Q: The target is nucleoside 2-deoxyribosyltransferase from Prevotellaceae: MSKERRTKKVYIAGKIGEDILSDSTRKKFAEAEAWLKAKGYKVFNPTQSGLGIMAENYAKACGTNFYEEILLLDIMQLKRCDIICLLPDWHESPGALAEFFFAKAIDKKIKQITMFENKIVDWI

The starting minibinder is: SLEELVKSLEEMKDPGLIQELIRRYEEETGEKIDAEEMQAAVSRLYPKGSEERRIIASMAVNYFSGKGLDKEAKIFVRDL

Co-folded model of the target and the binder:
């Protein structure tokens, strides 16, 4: 029996792109979120947060780069999670690579989703 | 050399780095990795049901599926 009964929170990392999200990207993150919630986890889904709007407003006001602002905000949320969950395409994204190495540097638990025939079959 | 790749994947214990290790292997050999030979190497190094074998199988399924190589990915599904 686990001595810790607190619901673990999972950060989903994967290929997003730094611009407006496509429907397919939103769908793959939503599918992972639903799968994790069905397993009893709380989830931070960076495609469903208000941080994109906040980062855009800050970047416009200060003349800074949107991508840099959203990445920093996302990393702050990753810090607050218990587990980083890697979608299979995460290696194709500089942002997800940054999140992975940040998680590794602070010794955060890392798990990766296994996809077969476009369905989530496991994570390890 | 495939056995060395498989050992490196297990030693890193980081499923997120398989793509880089396979990419380096293919660059060094000049050939695409062969899924049947890779699975055979995994089977020689790690017993059925071991956590090591399951981890490598997950990495392989994602790698091959991501390239549209579902037949190759399927070779590793039995070890998940």
């Amino acid at each position: 029996m686990s001595k810790e009964r607190r619901t673990k929170k999972v950060y989903i990392a994967g290929k997003i792109g730094e611009d407006i999200l496509s429907d397919s990207t939103r769908k793959k993150f939503a599918e992972a979120e639903a799968w994790l919630k069905a397993k009893g986890y709380k989830v931070f889904n960076p495609t469903q947060s208000g941080l994109g709007i906040m980062a855009e407003n800050y970047a416009k006001a200060c003349g800074t780069n949107f991508y840099e602002e959203i990445l920093l905000l996302d990393i702050m949320q990753l810090k607050r999670c218990d587990i980083i969950c890697l979608l299979p395409d995460w290696h194709e994204s500089p942002g997800a690579l940054a999140e992975f190495f940040f998680a590794k540097a602070i010794d955060k638990k890392i798990k990766q989703i296994t996809m077969f025939e476009n369905k989530i079959v496991d994570w390890i | 050399s495939l056995e060395e790749l498989v050992k490196s994947l297990e030693e890193m214990k980081d499923p997120g780095l398989i793509q880089e290790l396979i990419r380096r292997y293919e660059e060094e050999t000049g050939e695409k990795i062969d899924a049947e030979e890779m699975q055979a190497a995994v089977s020689r190094l790690y017993p059925k049901g071991s956590e090591e074998r399951r981890i490598i199988a997950s990495m392989a399924v994602n790698y091959f599926s991501g390239k549209g190589l579902d037949k190759e990915a399927k070779i590793f599904v039995r070890d998940l």

A: All structures and binding changes here are computational predictions rather than experimental observations.

Q: What does D14->P/G16->A/V61->I do to the binder?

A: Computed binding stays about level, so the start remains the running best. In a binder loop, proline keeps D14's contact with target F100 but loses its salt bridge to K104, and A16 gives up glycine's faint touch on W90. In helix 4, I61 meets target T114 and F116 as valine did, while binder S58 gains a hydrogen bond to Q112. Gains and losses may cancel.

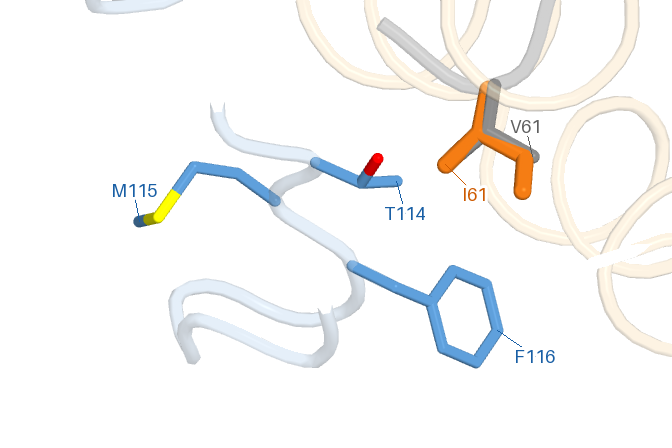
V61->I beside target T114, M115 and F116, with the old side chain gray, the new one orange and target residues blue. In every panel, a dashed line is a polar contact in that particular model; the text goes by what most predictions agree on, which may be fewer bonds.

Q: And A73->F?

A: Computed binding goes down sharply, and the complex has no reliable predicted arrangement. A73, in helix 5, lies against target F116, so a phenyl ring probably needs more room than this spot offers.

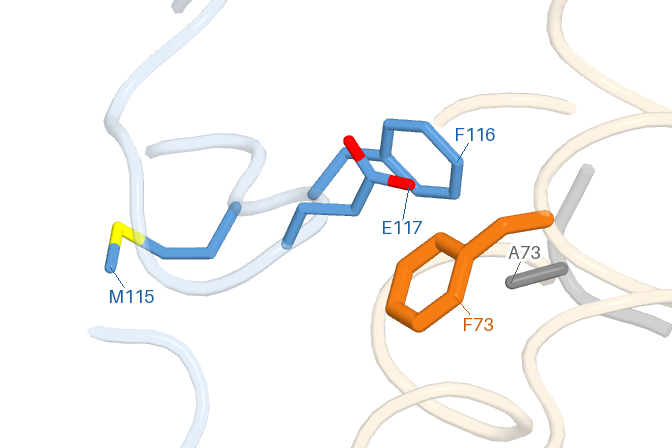
A73->F overlaid on the earlier pose, near target M115, F116 and E117.

Q: How does K32->R/M59->S/V61->I fare?

A: Computed binding goes up, making this the running best. In helix 4, M59 had no lasting target contact, whereas serine's hydroxyl hydrogen-bonds to target Q112. I61 stays against T114 and F116, and loop position 32 remains off the interface. Binder S58 also bonds to Q112, and binder Q19 to the backbone of target P88. These polar links plausibly help, though no single change can take the credit.

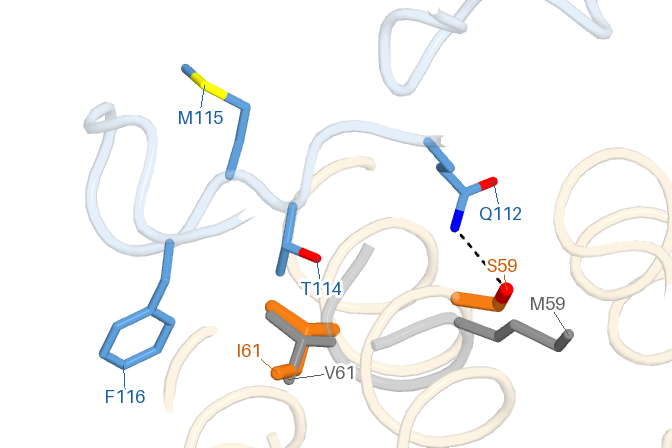
V61->I and M59->S with target Q112, T114, M115 and F116.

Q: What about P15->V?

A: It takes computed binding down. Both side chains rest against target Q112, so the contacts don't explain the drop. Proline's rigidity may help shape this binder loop.

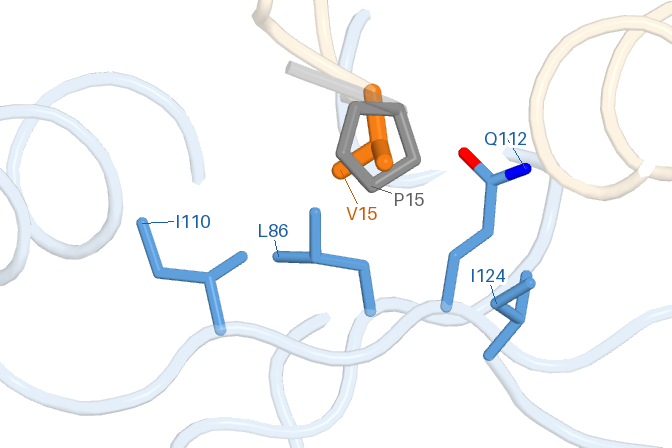
P15->V near target L86, I110, Q112 and I124.

Q: What happens with G16->Q?

A: Computed binding rises, and the change joins the running best. Glycine offered a backbone hydrogen bond to target W90; glutamine instead lays its side chain against L86, W90 and F100. It probably covers hydrophobic surface that glycine left bare. Binder I55 also gains a backbone hydrogen bond to target Q112, and S58 nestles against that same residue.

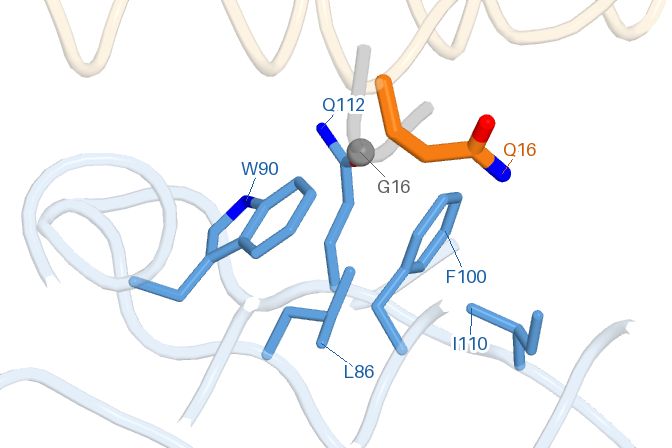
G16->Q among target L86, W90, F100, I110 and Q112.

Q: And D14->M/Q19->N/I55->T/L80->Y?

A: Computed binding hardly moves, and the running best stands. M14 trades the salt bridge for contact across target F100, F101 and K104. The shorter N19, in helix 2, still touches H91 but loses its hydrogen bonds to H91 and P88. T55 keeps the backbone bond to Q112 but lets go of I124. At the binder's end, L80 leaned on T114, while tyrosine hydrogen-bonds to T114 and D122 and reaches I124. The new contacts may simply offset those lost.

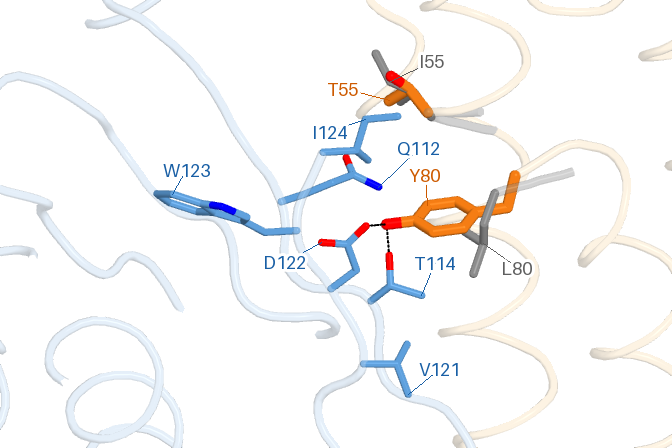
L80->Y and I55->T near target Q112, T114, D122 and I124.

Q: What does E11->S do?

A: Computed binding falls steeply, with no trustworthy placement of the binder. E11, in helix 1, makes no persistent target contact, so the interface gives no explanation. It may support the binder's own structure.

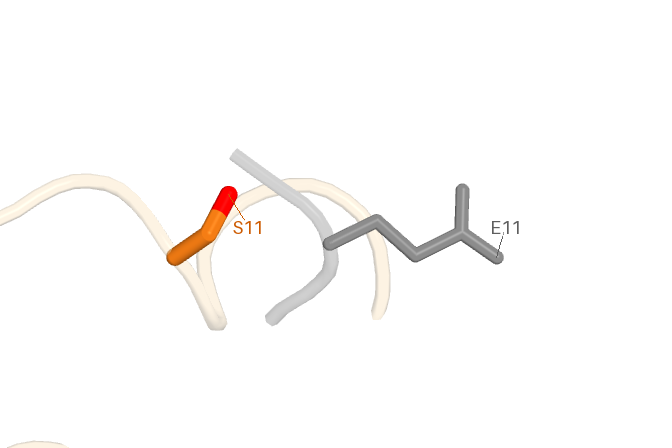
E11->S overlaid on the earlier pose, with no target residue close enough to show.

Q: How about Q16->E/S58->A/S65->A?

A: Computed binding goes far down, and the docking becomes uncertain. Glutamate puts a charge where Q16 met hydrophobic target L86, W90 and F100. The alanines strip helix 4 of hydroxyls at S58, which bonded to Q112 and T114, and S65, which bonded to the M115 backbone. Any of these could be responsible.

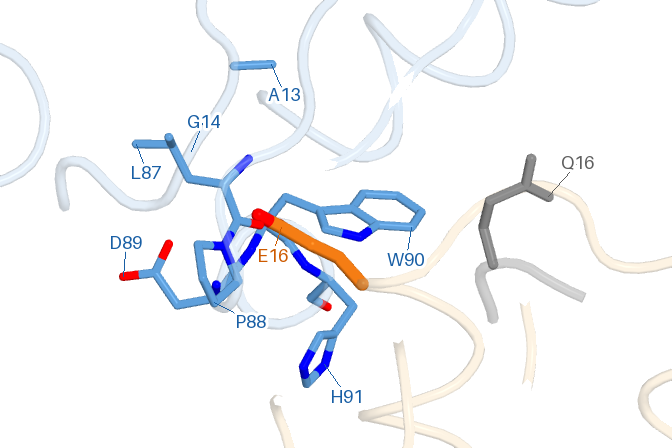
Q16->E overlaid on the earlier pose, near target P88, D89, W90 and H91.

Q: And R54->H/I55->A/A73->S?

A: The result is a large fall in computed binding, without a dependable model of the complex. Binder R54 and I55 both covered target I124, and shorter side chains probably expose it. Serine also brings a polar group to where A73 met F116. Their effects can't be separated here.

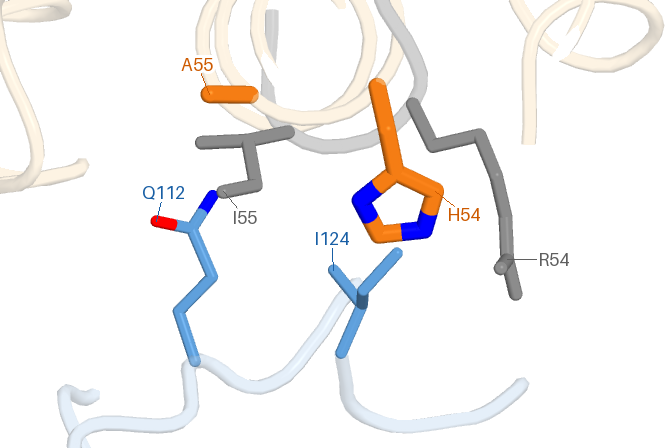
I55->A and R54->H overlaid on the earlier pose, with target Q112 and I124.

Q: What comes of Q16->L/E20->D/I61->F/L80->F?

A: Computed binding drops heavily, and the binder's position is left in doubt. Leucine removes Q16's amide beside target L86, W90 and F100, and aspartate shortens a side chain that only grazed H91. Rings replace I61, against T114 and F116, and L80, against T114. Crowding is possible, but unproven.

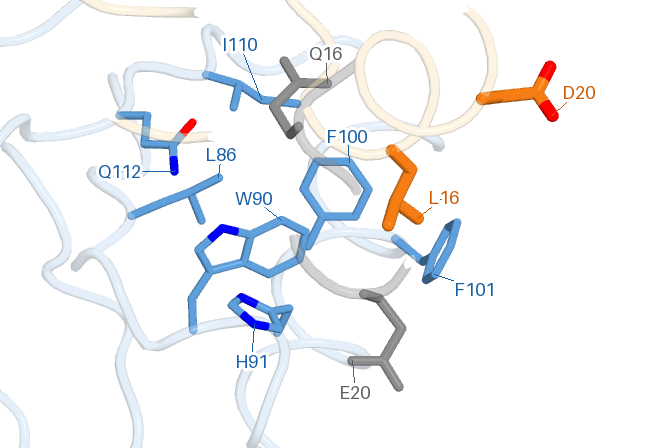
Q16->L and E20->D near target L86, W90, H91 and F100.

Q: What about L80->F alone?

A: Computed binding again goes far down, with no convincing bound arrangement, so this change could account for the previous result by itself. Leucine's contact with target T114 seems hard to replace with a plain ring. Size is unlikely to be the whole reason, since tyrosine was tolerated alongside other changes, perhaps because it could hydrogen-bond to T114 and D122.

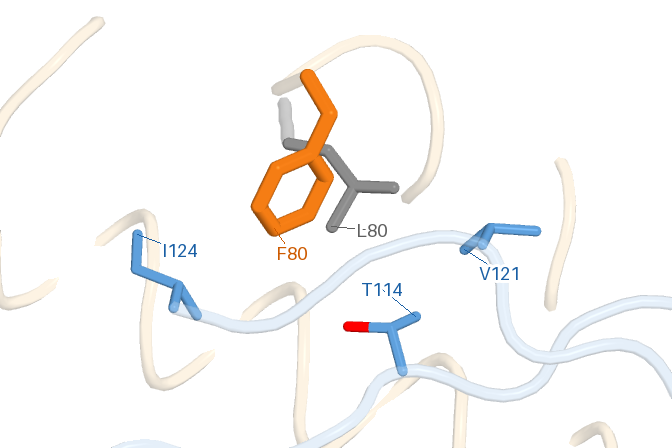
L80->F overlaid on the earlier pose, beside target T114, V121 and I124.

Q: How does D14->Y/S59->Y/I61->L/V77->F turn out?

A: Down goes computed binding, by a wide margin. Y14 spreads over target F100, F101 and K104 without the salt bridge, and Y59 touches Q112 without serine's hydrogen bond. L61 keeps T114 and F116, and F77, in helix 5, keeps F116. Binder Q16 loses L86, L17 loses W90, and I55 loses its bond to Q112, while binder D70 comes near the similarly charged E117. The added bulk may unsettle the fit.

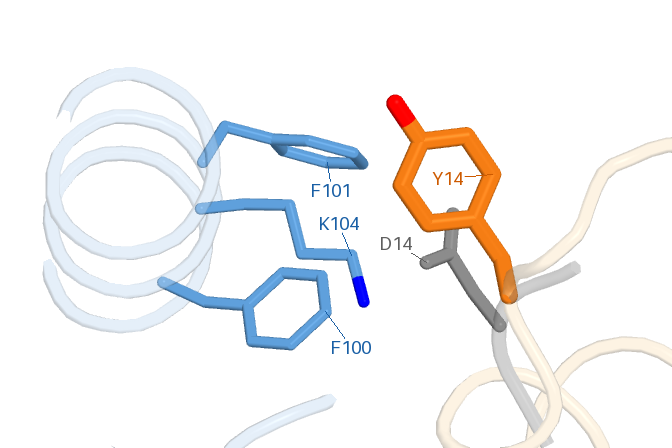
D14->Y with target F100, F101 and K104.

Q: And R54->A?

A: Computed binding declines steeply. Arginine lay against target I124, which alanine scarcely reaches. This suggests that arginine's long hydrocarbon stretch matters as a cover for I124, although a role in stabilizing helix 4 is also possible.

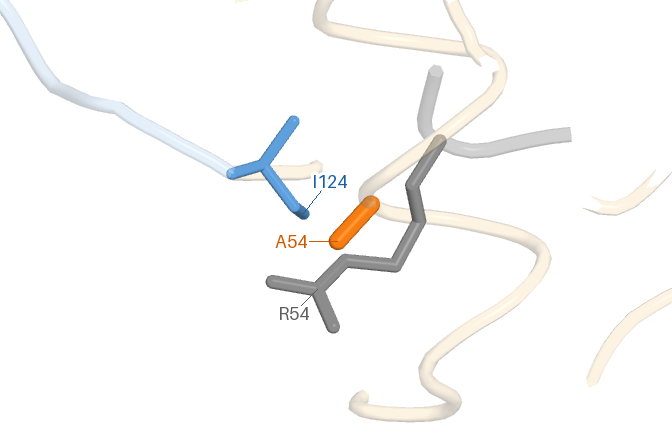
R54->A beside target I124.

Q: What does M12->N/D34->S/M38->I/K74->E give?

A: Computed binding goes up, and all four changes enter the running best. Loop positions 12 and 34 and helix 3 position 38 stay clear of the target. In helix 5, E74 rests against target F116 as lysine did, and binder L17 gains contact with F101. A subtle adjustment of the binder's fold could be at work, but the contacts don't single out a cause.

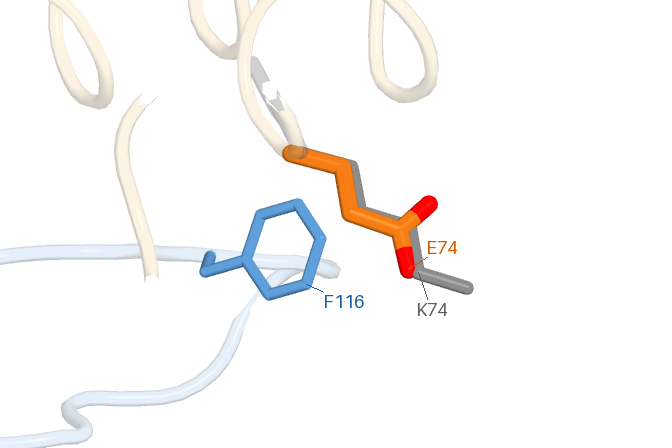
K74->E beside target F116.

Q: What about L17->V/D70->A/E74->L/V77->I?

A: Computed binding goes down a long way, and the binder shifts on the target. Loop residue L17 sat against target W90, F100 and F101, whereas the shorter valine holds none of them. Binder D14 loses F100 and K104, and Q16 loses L86. A70 removes the negative charge near E117, L74 and I77 stay on F116, and binder R54 forms a salt bridge with D122, but these evidently don't compensate. Shortening L17 is a plausible cause, though it isn't isolated.

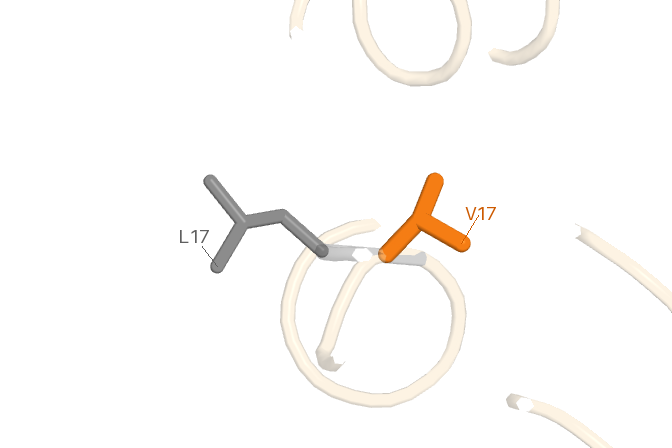
L17->V with the old binder overlaid on the new pose, and no target residue close enough to show.

Q: And R54->Y/D70->I/A73->W?

A: A major drop in computed binding follows, with no well-defined complex. Tyrosine replaces the arginine over target I124, and isoleucine removes the charge near E117. Tryptophan probably crowds F116, consistent with the result for A73->F, although the other changes may contribute.

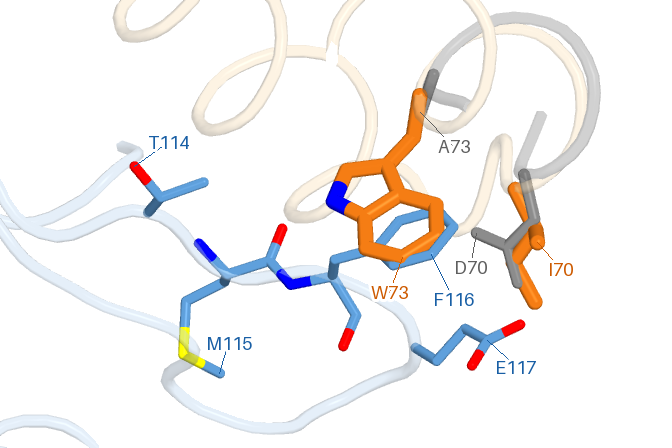
A73->W and D70->I overlaid on the earlier pose, near target T114, M115, F116 and E117.

Q: How does K7->R/L45->R/I61->V/D70->I do?

A: Computed binding goes down. Positions 7 and 45, in helices 1 and 3, remain away from the target. V61 keeps T114 and F116, and I70 exchanges a likely repulsion from E117 for contact with F116. Across the interface, binder P15 gains W90 and F100 and Q16 bonds to H91, but D14 loses F100 and its K104 salt bridge, and Q16 loses L86. That rearrangement of the loop may outweigh any local gain.

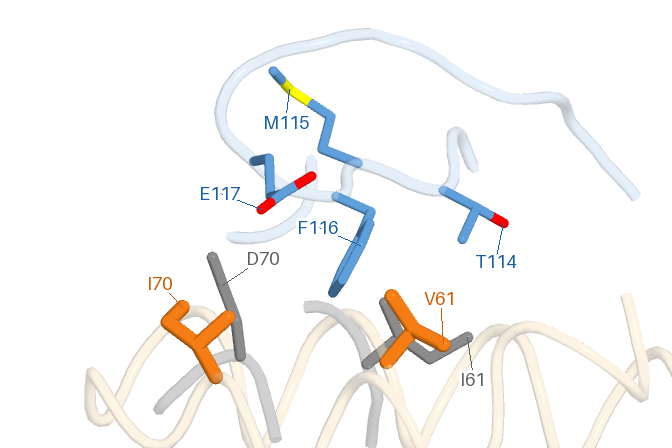
I61->V and D70->I with target T114, M115, F116 and E117.

Q: Which design is best overall?

A: The one carrying M12->N/G16->Q/K32->R/D34->S/M38->I/M59->S/V61->I/K74->E. Its computed binding is far above the start's, and its interface is confidently predicted.

Its sequence is: SLEELVKSLEENKDPQLIQELIRRYEEETGERISAEEIQAAVSRLYPKGSEERRIIASSAINYFSGKGLDKEAEIFVRDL

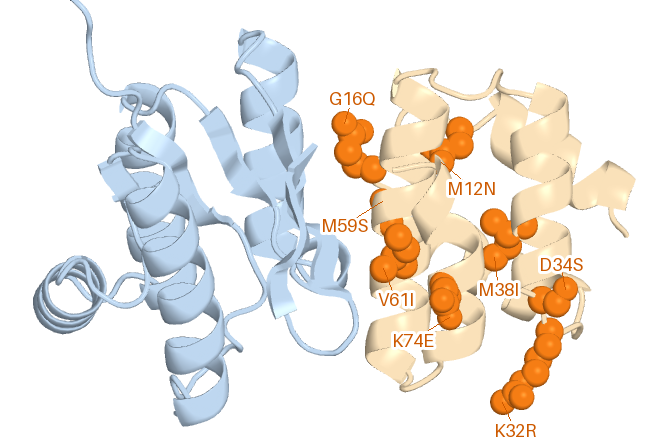
The final complex, with the target pale blue, the binder pale orange and side chains that differ from the start as orange spheres.

Q: What does this target want from a binder?

A: The predictions favor covering its hydrophobic patch of L86, W90, F100 and F101 with binder Q16 and L17, in a loop that keeps P15 and places acidic D14 by target K104. Binder Q19 and E20 supply hydrogen bonds to target H91.

Along the target strand from Q112 to F116, they favor compact polar side chains: binder S58 and S59 for Q112, with S58 also bonding to T114, and N62 and S65 for the exposed backbone. Target I124 suits the long R54 and hydrophobic I55. Around target T114 and F116, the preference is for a small residue at binder position 73, with aliphatic I61, V77 and L80 and the stem of E74.

They disfavor large rings at 73, phenylalanine at 80, alanine at 54 and valine at 15, as well as serine at 11 despite its distance from the target. With less certainty, since these changes came in groups, they argue against shortening L17 or removing the interface serines' hydroxyls.